# A nanobody against a DUF6950 family protein

## The starting design

The starting design is a 118-residue nanobody (VHH) modelled against a DUF6950 family protein from the Rhizobium/Agrobacterium group, whose sequence here may be a single domain.

Target: MMCIEGALRAYVEAAEKQPVVWGESDCSAWAAKWVGAFHGRKLSVPHWRSQVEARQLIAEAGSLAALWTKVLSEYGLQQRYGAPEAGDVGIIETQVAGQVGVIFIHDALVVWRGEPAGARFLRPHPKAIVKVWALI

Starting nanobody: EVQLQASGGGLVQPGGSLRLSCAASGIISSIRLTSWYRQAPGKQREVVATIFRGGITLYQDSVEGRFTISRDMAKNTVYLQMNSLKPEDTAVYFCNALALRSRAREYWGQGTQVTVSS

A model of the two together, with the target as the first chain:
Amino acid sequence: MMCIEGALRAYVEAAEKQPVVWGESDCSAWAAKWVGAFHGRKLSVPHWRSQVEARQLIAEAGSLAALWTKVLSEYGLQQRYGAPEAGDVGIIETQVAGQVGVIFIHDALVVWRGEPAGARFLRPHPKAIVKVWALI
Amino acid sequence: EVQLQASGGGLVQPGGSLRLSCAASGIISSIRLTSWYRQAPGKQREVVATIFRGGITLYQDSVEGRFTISRDMAKNTVYLQMNSLKPEDTAVYFCNALALRSRAREYWGQGTQVTVSS
Repeated sequence: MMCIEGALRAYVEAAEKQPVVWGESDCSAWAAKWVGAFHGRKLSVPHWRSQVEARQLIAEAGSLAALWTKVLSEYGLQQRYGAPEAGDVGIIETQVAGQVGVIFIHDALVVWRGEPAGARFLRPHPKAIVKVWALI
Repeated sequence: EVQLQASGGGLVQPGGSLRLSCAASGIISSIRLTSWYRQAPGKQREVVATIFRGGITLYQDSVEGRFTISRDMAKNTVYLQMNSLKPEDTAVYFCNALALRSRAREYWGQGTQVTVSS
């Protein structure tokens, strides 16, 4: 899908120029904005302003994946069990940061927002992919 | 379905301005994003600017700060305001829309030529 891939590239490039701000451009907020912009409807997400507040919300939900599951199921996105597609969002497990929210590009490449700025890219091992939600 | 009509191209001197229009008709409520692409001779078609249904705008690095994508919801028209034009902006410009109903489909307008030359 040419226009999804083109829009996603520009979305990533815009993020590479910006600092990470908790609640506005962290990995979860950034992915939520991508989904909401695409569908033209904001996600109903809890508010946070710091890493401490984010950890509290995650702890209350049980995990980042559990929090995303609640938010995205209420929004109406379907979980994808096959290979991720460009623009899909999901959760991967990392050794250093634990679970992080990502946007899928192609060929198992993911991108996310991590401090202090920019976008981070990774090809996670398939076992590290915790959950995927279909953008479309 | 969706039909797109692009217009507004022309010949302009370096530093000049043009405004492209992409008028949409058909099932426009299904459109999730609208993009402007361009294709220079001998090059691949590339995305220049995108506006999402939710209003977020995105730009290719080489045009950011010079081009502005916007929309008029009442006229179902997406605009590309091109300022400070350079010879490397010379290309055929196309509008594209991604519509989502039962499945995603792309729709293309006809190209409009933009030429930046002294």

Numbering is sequential along each chain, with no antibody scheme. All structures and binding effects are computed estimates that experiments would have to confirm.

The nanobody covers two helical stretches of the target, Met2 to Lys17 and Lys33 to His39. CDR2 lies across both, CDR1 reaches Cys3, Phe38 and His39, and CDR3 meets the target's N-terminus and its last residue, Ile136. Framework residues Asp61 and Glu64 form salt bridges with target Lys17.

Mutations are always in the nanobody. Each variant is made from, and compared with, the best design so far, called the template.

## CDR3 and CDR1 at the edges of the site

L98F+E106S is strongly disfavored by the calculation. In the template, Leu98 sits among target Met1, Cys3, Ile4 and Phe38, while Glu106 hydrogen-bonds to the backbone of Cys3. The variant has no reliable binding pose. The ring may crowd the site, or serine may be too short to keep the bond.

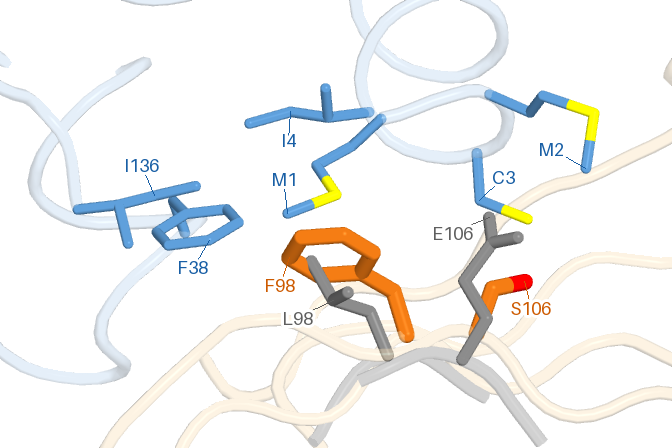
L98F+E106S near target Met1, Cys3, Ile4 and Phe38, with old side chains gray, new ones orange and target residues blue. In every panel, a dashed line is a polar contact in that particular model; some don't hold up in repeat predictions, and the text doesn't count them.

The calculation also strongly disfavors R32K+Y59I. Arg32 in CDR1 rests against target Phe38 and His39, whereas Tyr59 in CDR2 only grazes Ala10. Lysine keeps the charge but lacks arginine's flat guanidinium group. With no dependable placement for the variant, neither mutation can be singled out.

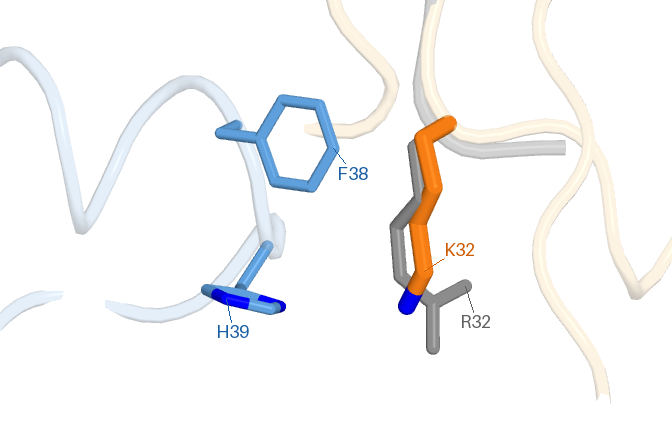
R32K beside target Phe38 and His39.

## CDR2 across the two helices

F52Y+I56V is heavily disfavored. Phe52 lies against target Ala7, Trp34 and Ala37, and Ile56 against Lys33 and Ala37. The pair brings a hydroxyl to a nonpolar patch and trims the neighboring side chain. Either could hurt, but the modelled complex is too uncertain to show new contacts.

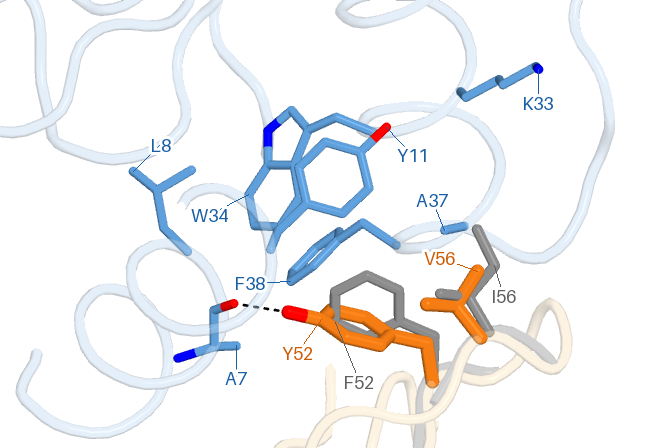
F52Y+I56V among target Ala7, Lys33, Trp34 and Ala37.

R53K+I56L is strongly favored by the calculation and becomes the template. Lys53 keeps arginine's contacts with target His39 and Gly40. Leu56 stays on Ala37 but trades Lys33 for Tyr11, an aromatic partner that plausibly suits it better. That exchange is the clearest difference, although the two mutations are not tested separately.

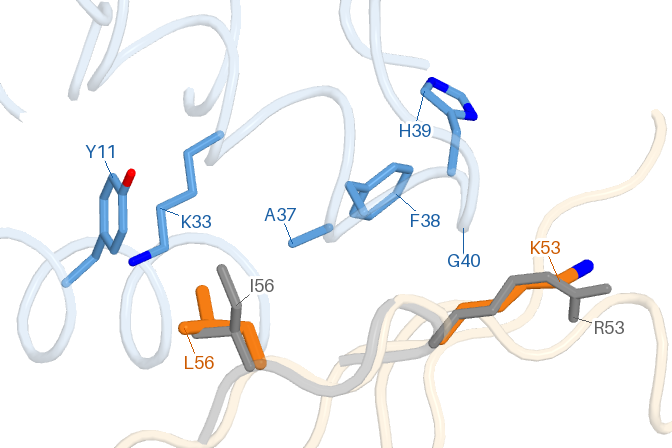
R53K+I56L with target Tyr11, Lys33, Ala37, His39 and Gly40.

Against this new template, F52K+N96D is sharply disfavored. Phe52 here touches target Ala7, Trp34, Ala37 and Phe38, and Asn96 in CDR3 just brushes Cys3. The variant finds no trustworthy pose. Both mutations put a charge next to nonpolar surface, where shedding water is likely to be costly.

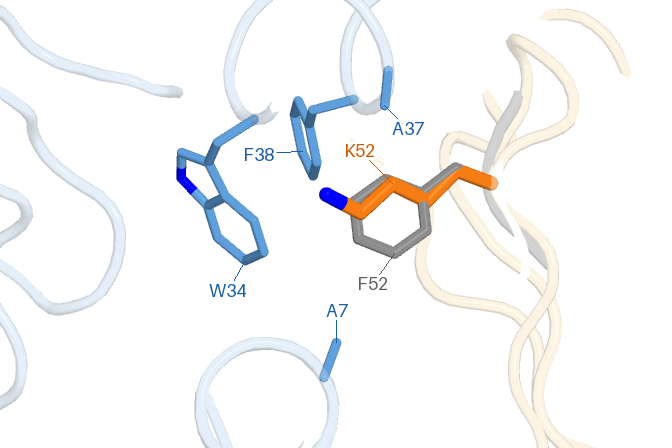
F52K, laid onto the earlier design's pose, near target Ala7, Trp34, Ala37 and Phe38.

## Around target Phe38 and Ala7

A104M alone is strongly disfavored. Ala104 in CDR3 touches target Ile136, and methionine keeps that contact while reaching on to Phe38. However, nanobody Leu98 loses Phe38, Leu58 loses Ala7, and Glu106 loses its hydrogen bond to Cys3. The longer side chain seems to intrude on existing packing and shift the interface.

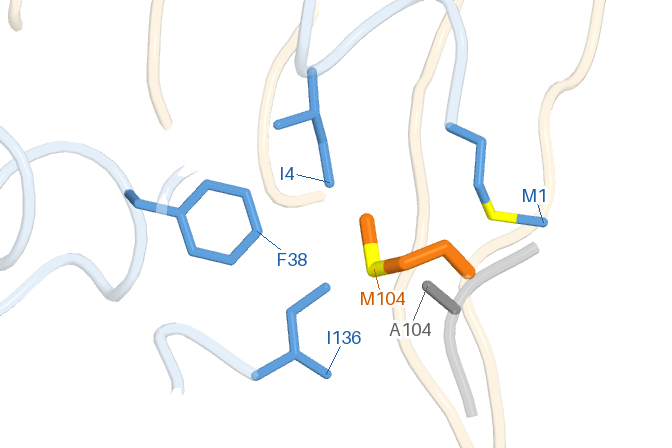
A104M beside target Phe38 and Ile136.

The calculation weighs heavily against L56I+L58A. Restoring isoleucine at 56 swaps target Tyr11 back for Lys33. Leu58 spans target Ala7, Ala10 and Tyr11, but alanine reaches only Ala10, so both positions let go of the tyrosine. Nanobody Leu33 and Thr50 pick up Ala7, while Phe52 loses Ala7 and Phe38. Uncovering Tyr11 is a plausible cause.

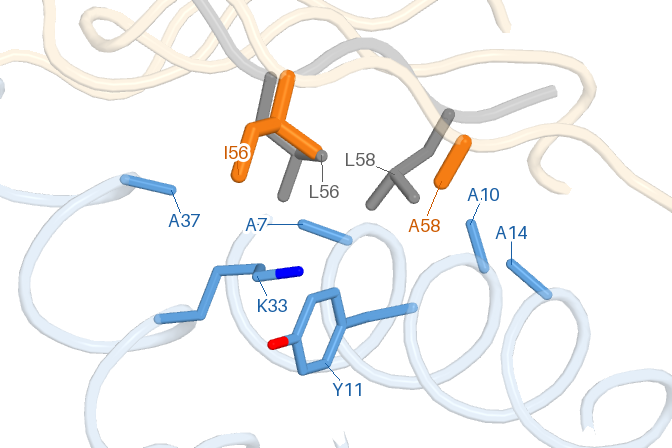
L56I+L58A facing target Ala7, Ala10, Tyr11, Lys33 and Ala37.

R32P+E106F is also disfavored by a wide margin. Pro32 touches target Phe38, as Arg32 does in the template. Phe106 keeps Met1 and Cys3 and adds Ile4, but its ring cannot accept the hydrogen bonds that glutamate makes with the backbone of Met2 and Cys3. Nanobody Asn96 gains Cys3, while Leu98 loses it, Leu58 loses Ala7 and Leu100 loses Ile136. The missing bonds may matter, as may proline's constraint on CDR1.

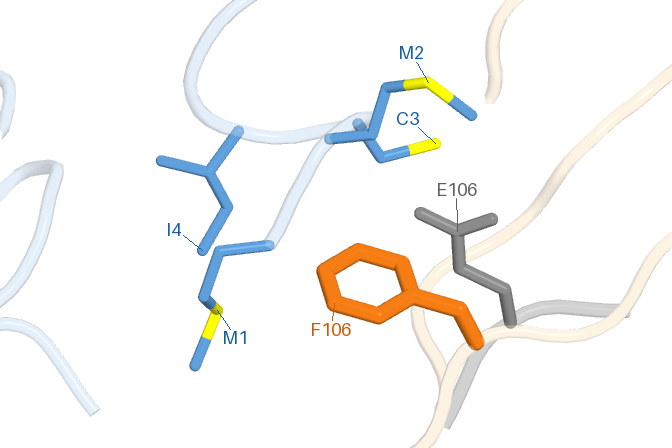
E106F at target Met1, Met2, Cys3 and Ile4.

For R32I+F52L, the calculation is strongly unfavorable. Ile32 retains target Phe38, but Leu52 holds only Ala37, giving up Ala7, Trp34 and Phe38. CDR3 loosens too: Leu98 leaves Phe38, Ala104 leaves Ile136, and Glu106 loses its bond to Cys3. This variant alone cannot tell which mutation starts the disturbance.

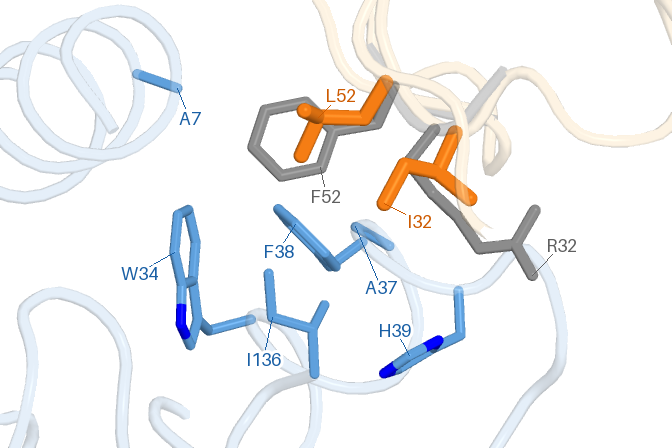
R32I+F52L near target Ala7, Trp34, Ala37 and Phe38.

L56M+L98S is strongly disfavored as well. Leu56 bridges target Tyr11 and Ala37, and Leu98 fills the space between Phe38 and the N-terminal residues. The variant cannot be placed with confidence. A small, polar serine would probably leave that space poorly filled, though the more flexible methionine may contribute.

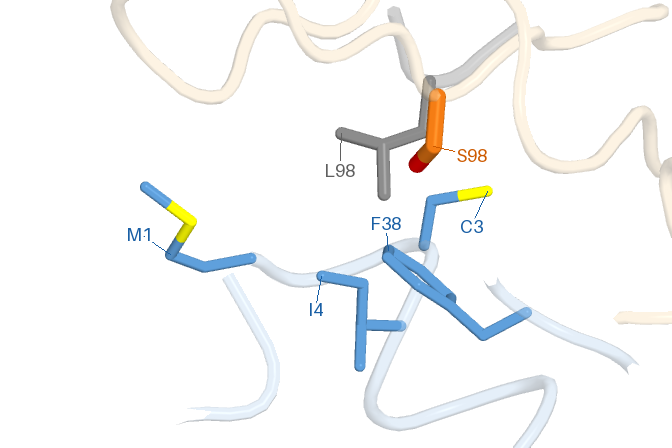
L98S among target Met1, Cys3, Ile4 and Phe38.

## Positions 52 and 30

F52L by itself is favored by the calculation and is carried into the template. Leucine keeps target Trp34 and Ala37 while releasing Ala7 and Phe38, so the contacts do not explain the gain. A compact nonpolar side chain may simply fit more easily. The result suggests that the earlier penalty for R32I+F52L comes from Ile32 or from the combination.

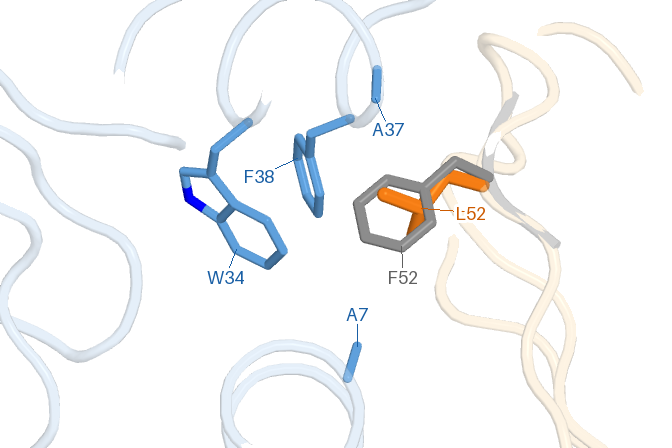
F52L with target Ala7, Trp34, Ala37 and Phe38.

S30G is neither favored nor disfavored to any clear degree, and the template keeps serine. Neither residue makes lasting contact with the target from this CDR1 position, which fits the neutral result.

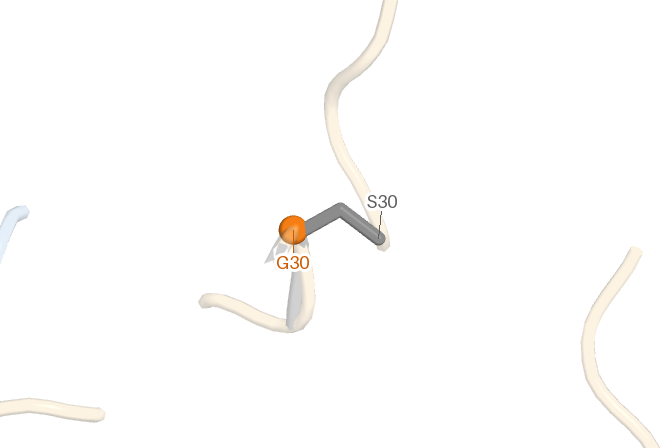
S30G, with no target residue close enough to be drawn.

## The leucines facing the target's first helix

L58F+L98F is strongly disfavored by the calculation. Each ring keeps its leucine's partners: target Ala7, Ala10 and Tyr11 at 58, and Met1, Cys3, Ile4 and Phe38 at 98. Elsewhere, nanobody Leu52 loses Trp34, and both salt bridges to target Lys17 disappear. The added bulk may push the nanobody out of its seat.

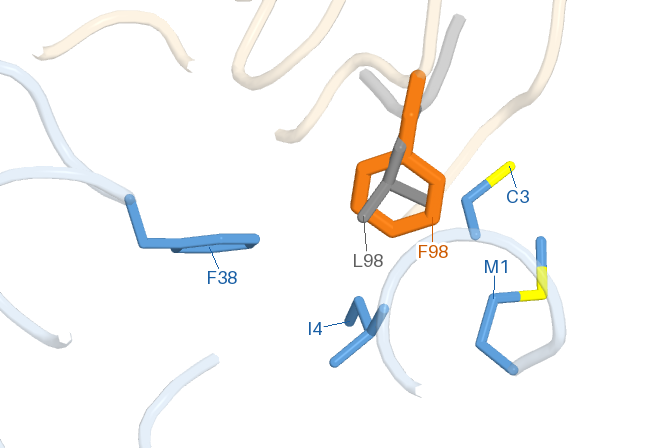
L98F against target Met1, Cys3, Ile4 and Phe38.

The calculation strongly disfavors L58I+L98M, conservative as the pair is. Ile58 holds target Ala7 and Ala10 but misses Tyr11. Met98 keeps the same partners as leucine, yet Glu106 loses its hydrogen bond to Cys3. Side-chain shape appears to matter beyond hydrophobicity, though at which position remains open.

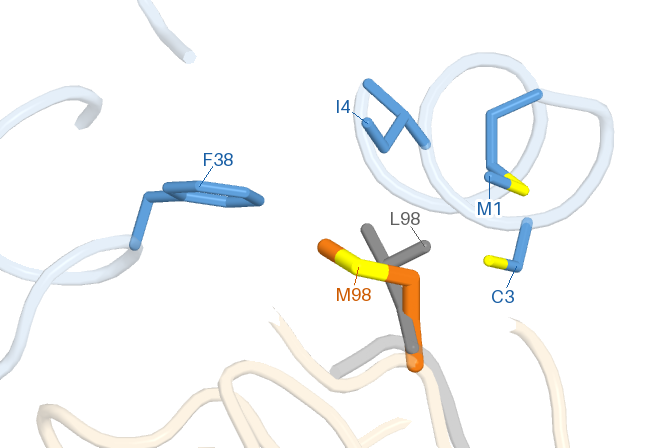
L98M against target Met1, Cys3, Ile4 and Phe38.

## Around target Cys3

L33F is disfavored, though less severely. In the template, Leu33 of CDR1 touches only target Cys3, and phenylalanine extends to Ile4 and Phe38. The bond from Glu106 to the Cys3 backbone is again lost, suggesting that the extra packing disturbs a more useful interaction.

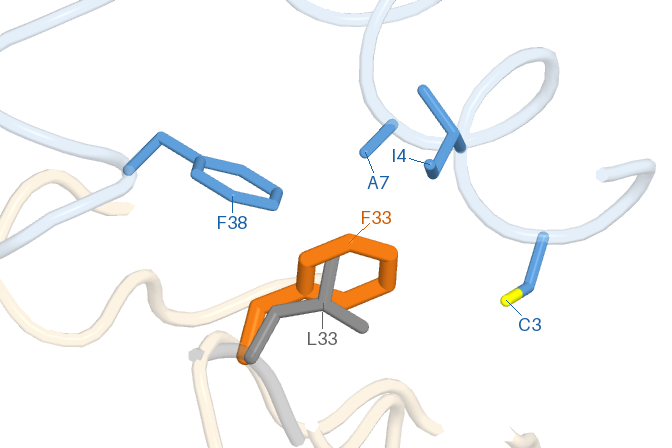
L33F near target Cys3, Ile4 and Phe38.

N96I+R101G is favored by the calculation and becomes the template. Ile96 settles against target Cys3, which asparagine scarcely reaches, while position 101 in CDR3 has no persistent contact as either arginine or glycine. Nanobody Arg32 gains His39, Tyr37 gains Met2, and Thr50 gains Ala7. Better nonpolar packing at Cys3 is a reasonable explanation, but glycine could also help by changing the loop's flexibility.

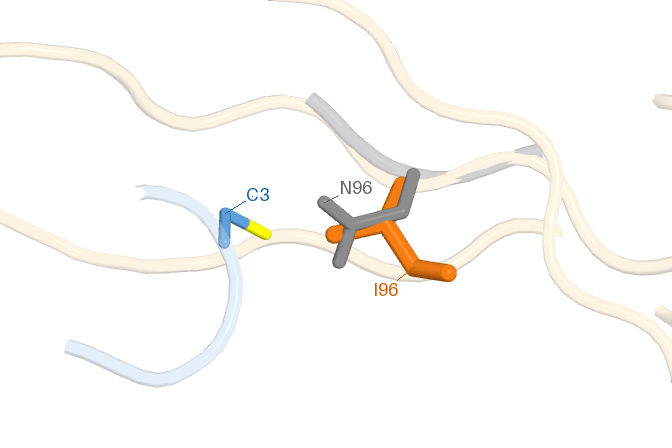
N96I beside target Cys3.

## The resulting interface

The best design overall carries F52L+R53K+I56L+N96I+R101G. The calculation strongly favors it over the start, and its interface is predicted with confidence.

Final nanobody: EVQLQASGGGLVQPGGSLRLSCAASGIISSIRLTSWYRQAPGKQREVVATILKGGLTLYQDSVEGRFTISRDMAKNTVYLQMNSLKPEDTAVYFCIALALGSRAREYWGQGTQVTVSS

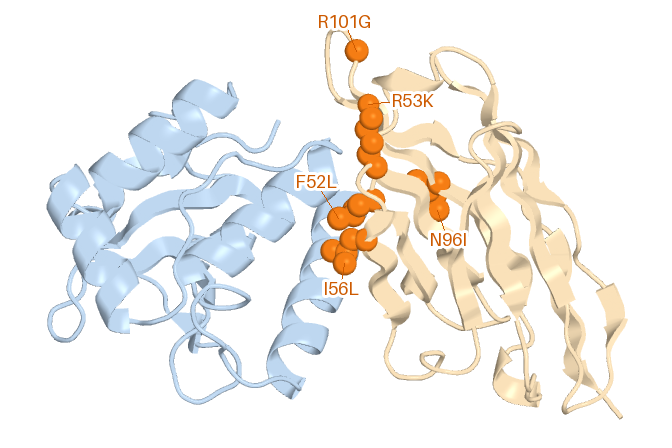
The whole final complex, with the target pale blue, the nanobody pale orange and side chains that differ from the start as orange spheres.

## What the target wants from a binder

The predictions favor medium-sized aliphatic side chains over both helices. In CDR2, Leu52 covers target Trp34, Ala37 and, in the final model, Phe38, while Leu56 and Leu58 share Tyr11. Near the target's N-terminus, nanobody Leu33 and Ile96 meet Cys3, and Leu98 meets Met1, Ile4 and Phe38. A small residue is preferred at 104, which joins Leu100 on target Ile136.

Polar contacts frame this core. The favored design keeps Glu106 bonded to the backbone of target Met2 and Cys3, Arg32 against Phe38 and hydrogen-bonded to His39, and Asp61 and Glu64 paired with Lys17. The backbones of nanobody Lys53 and Gly54 bond to that of target Ala37.

The predictions argue against added bulk at 33 and 104, even when it brings new contacts. On the weaker evidence of paired mutations, they also discourage polar or charged residues at 52, and replacing Arg32, Leu58, Leu98 or Glu106. Extra packing is favored most plausibly where it leaves the hydrogen bond to Cys3, the cover on Tyr11 and the salt bridges to Lys17 intact.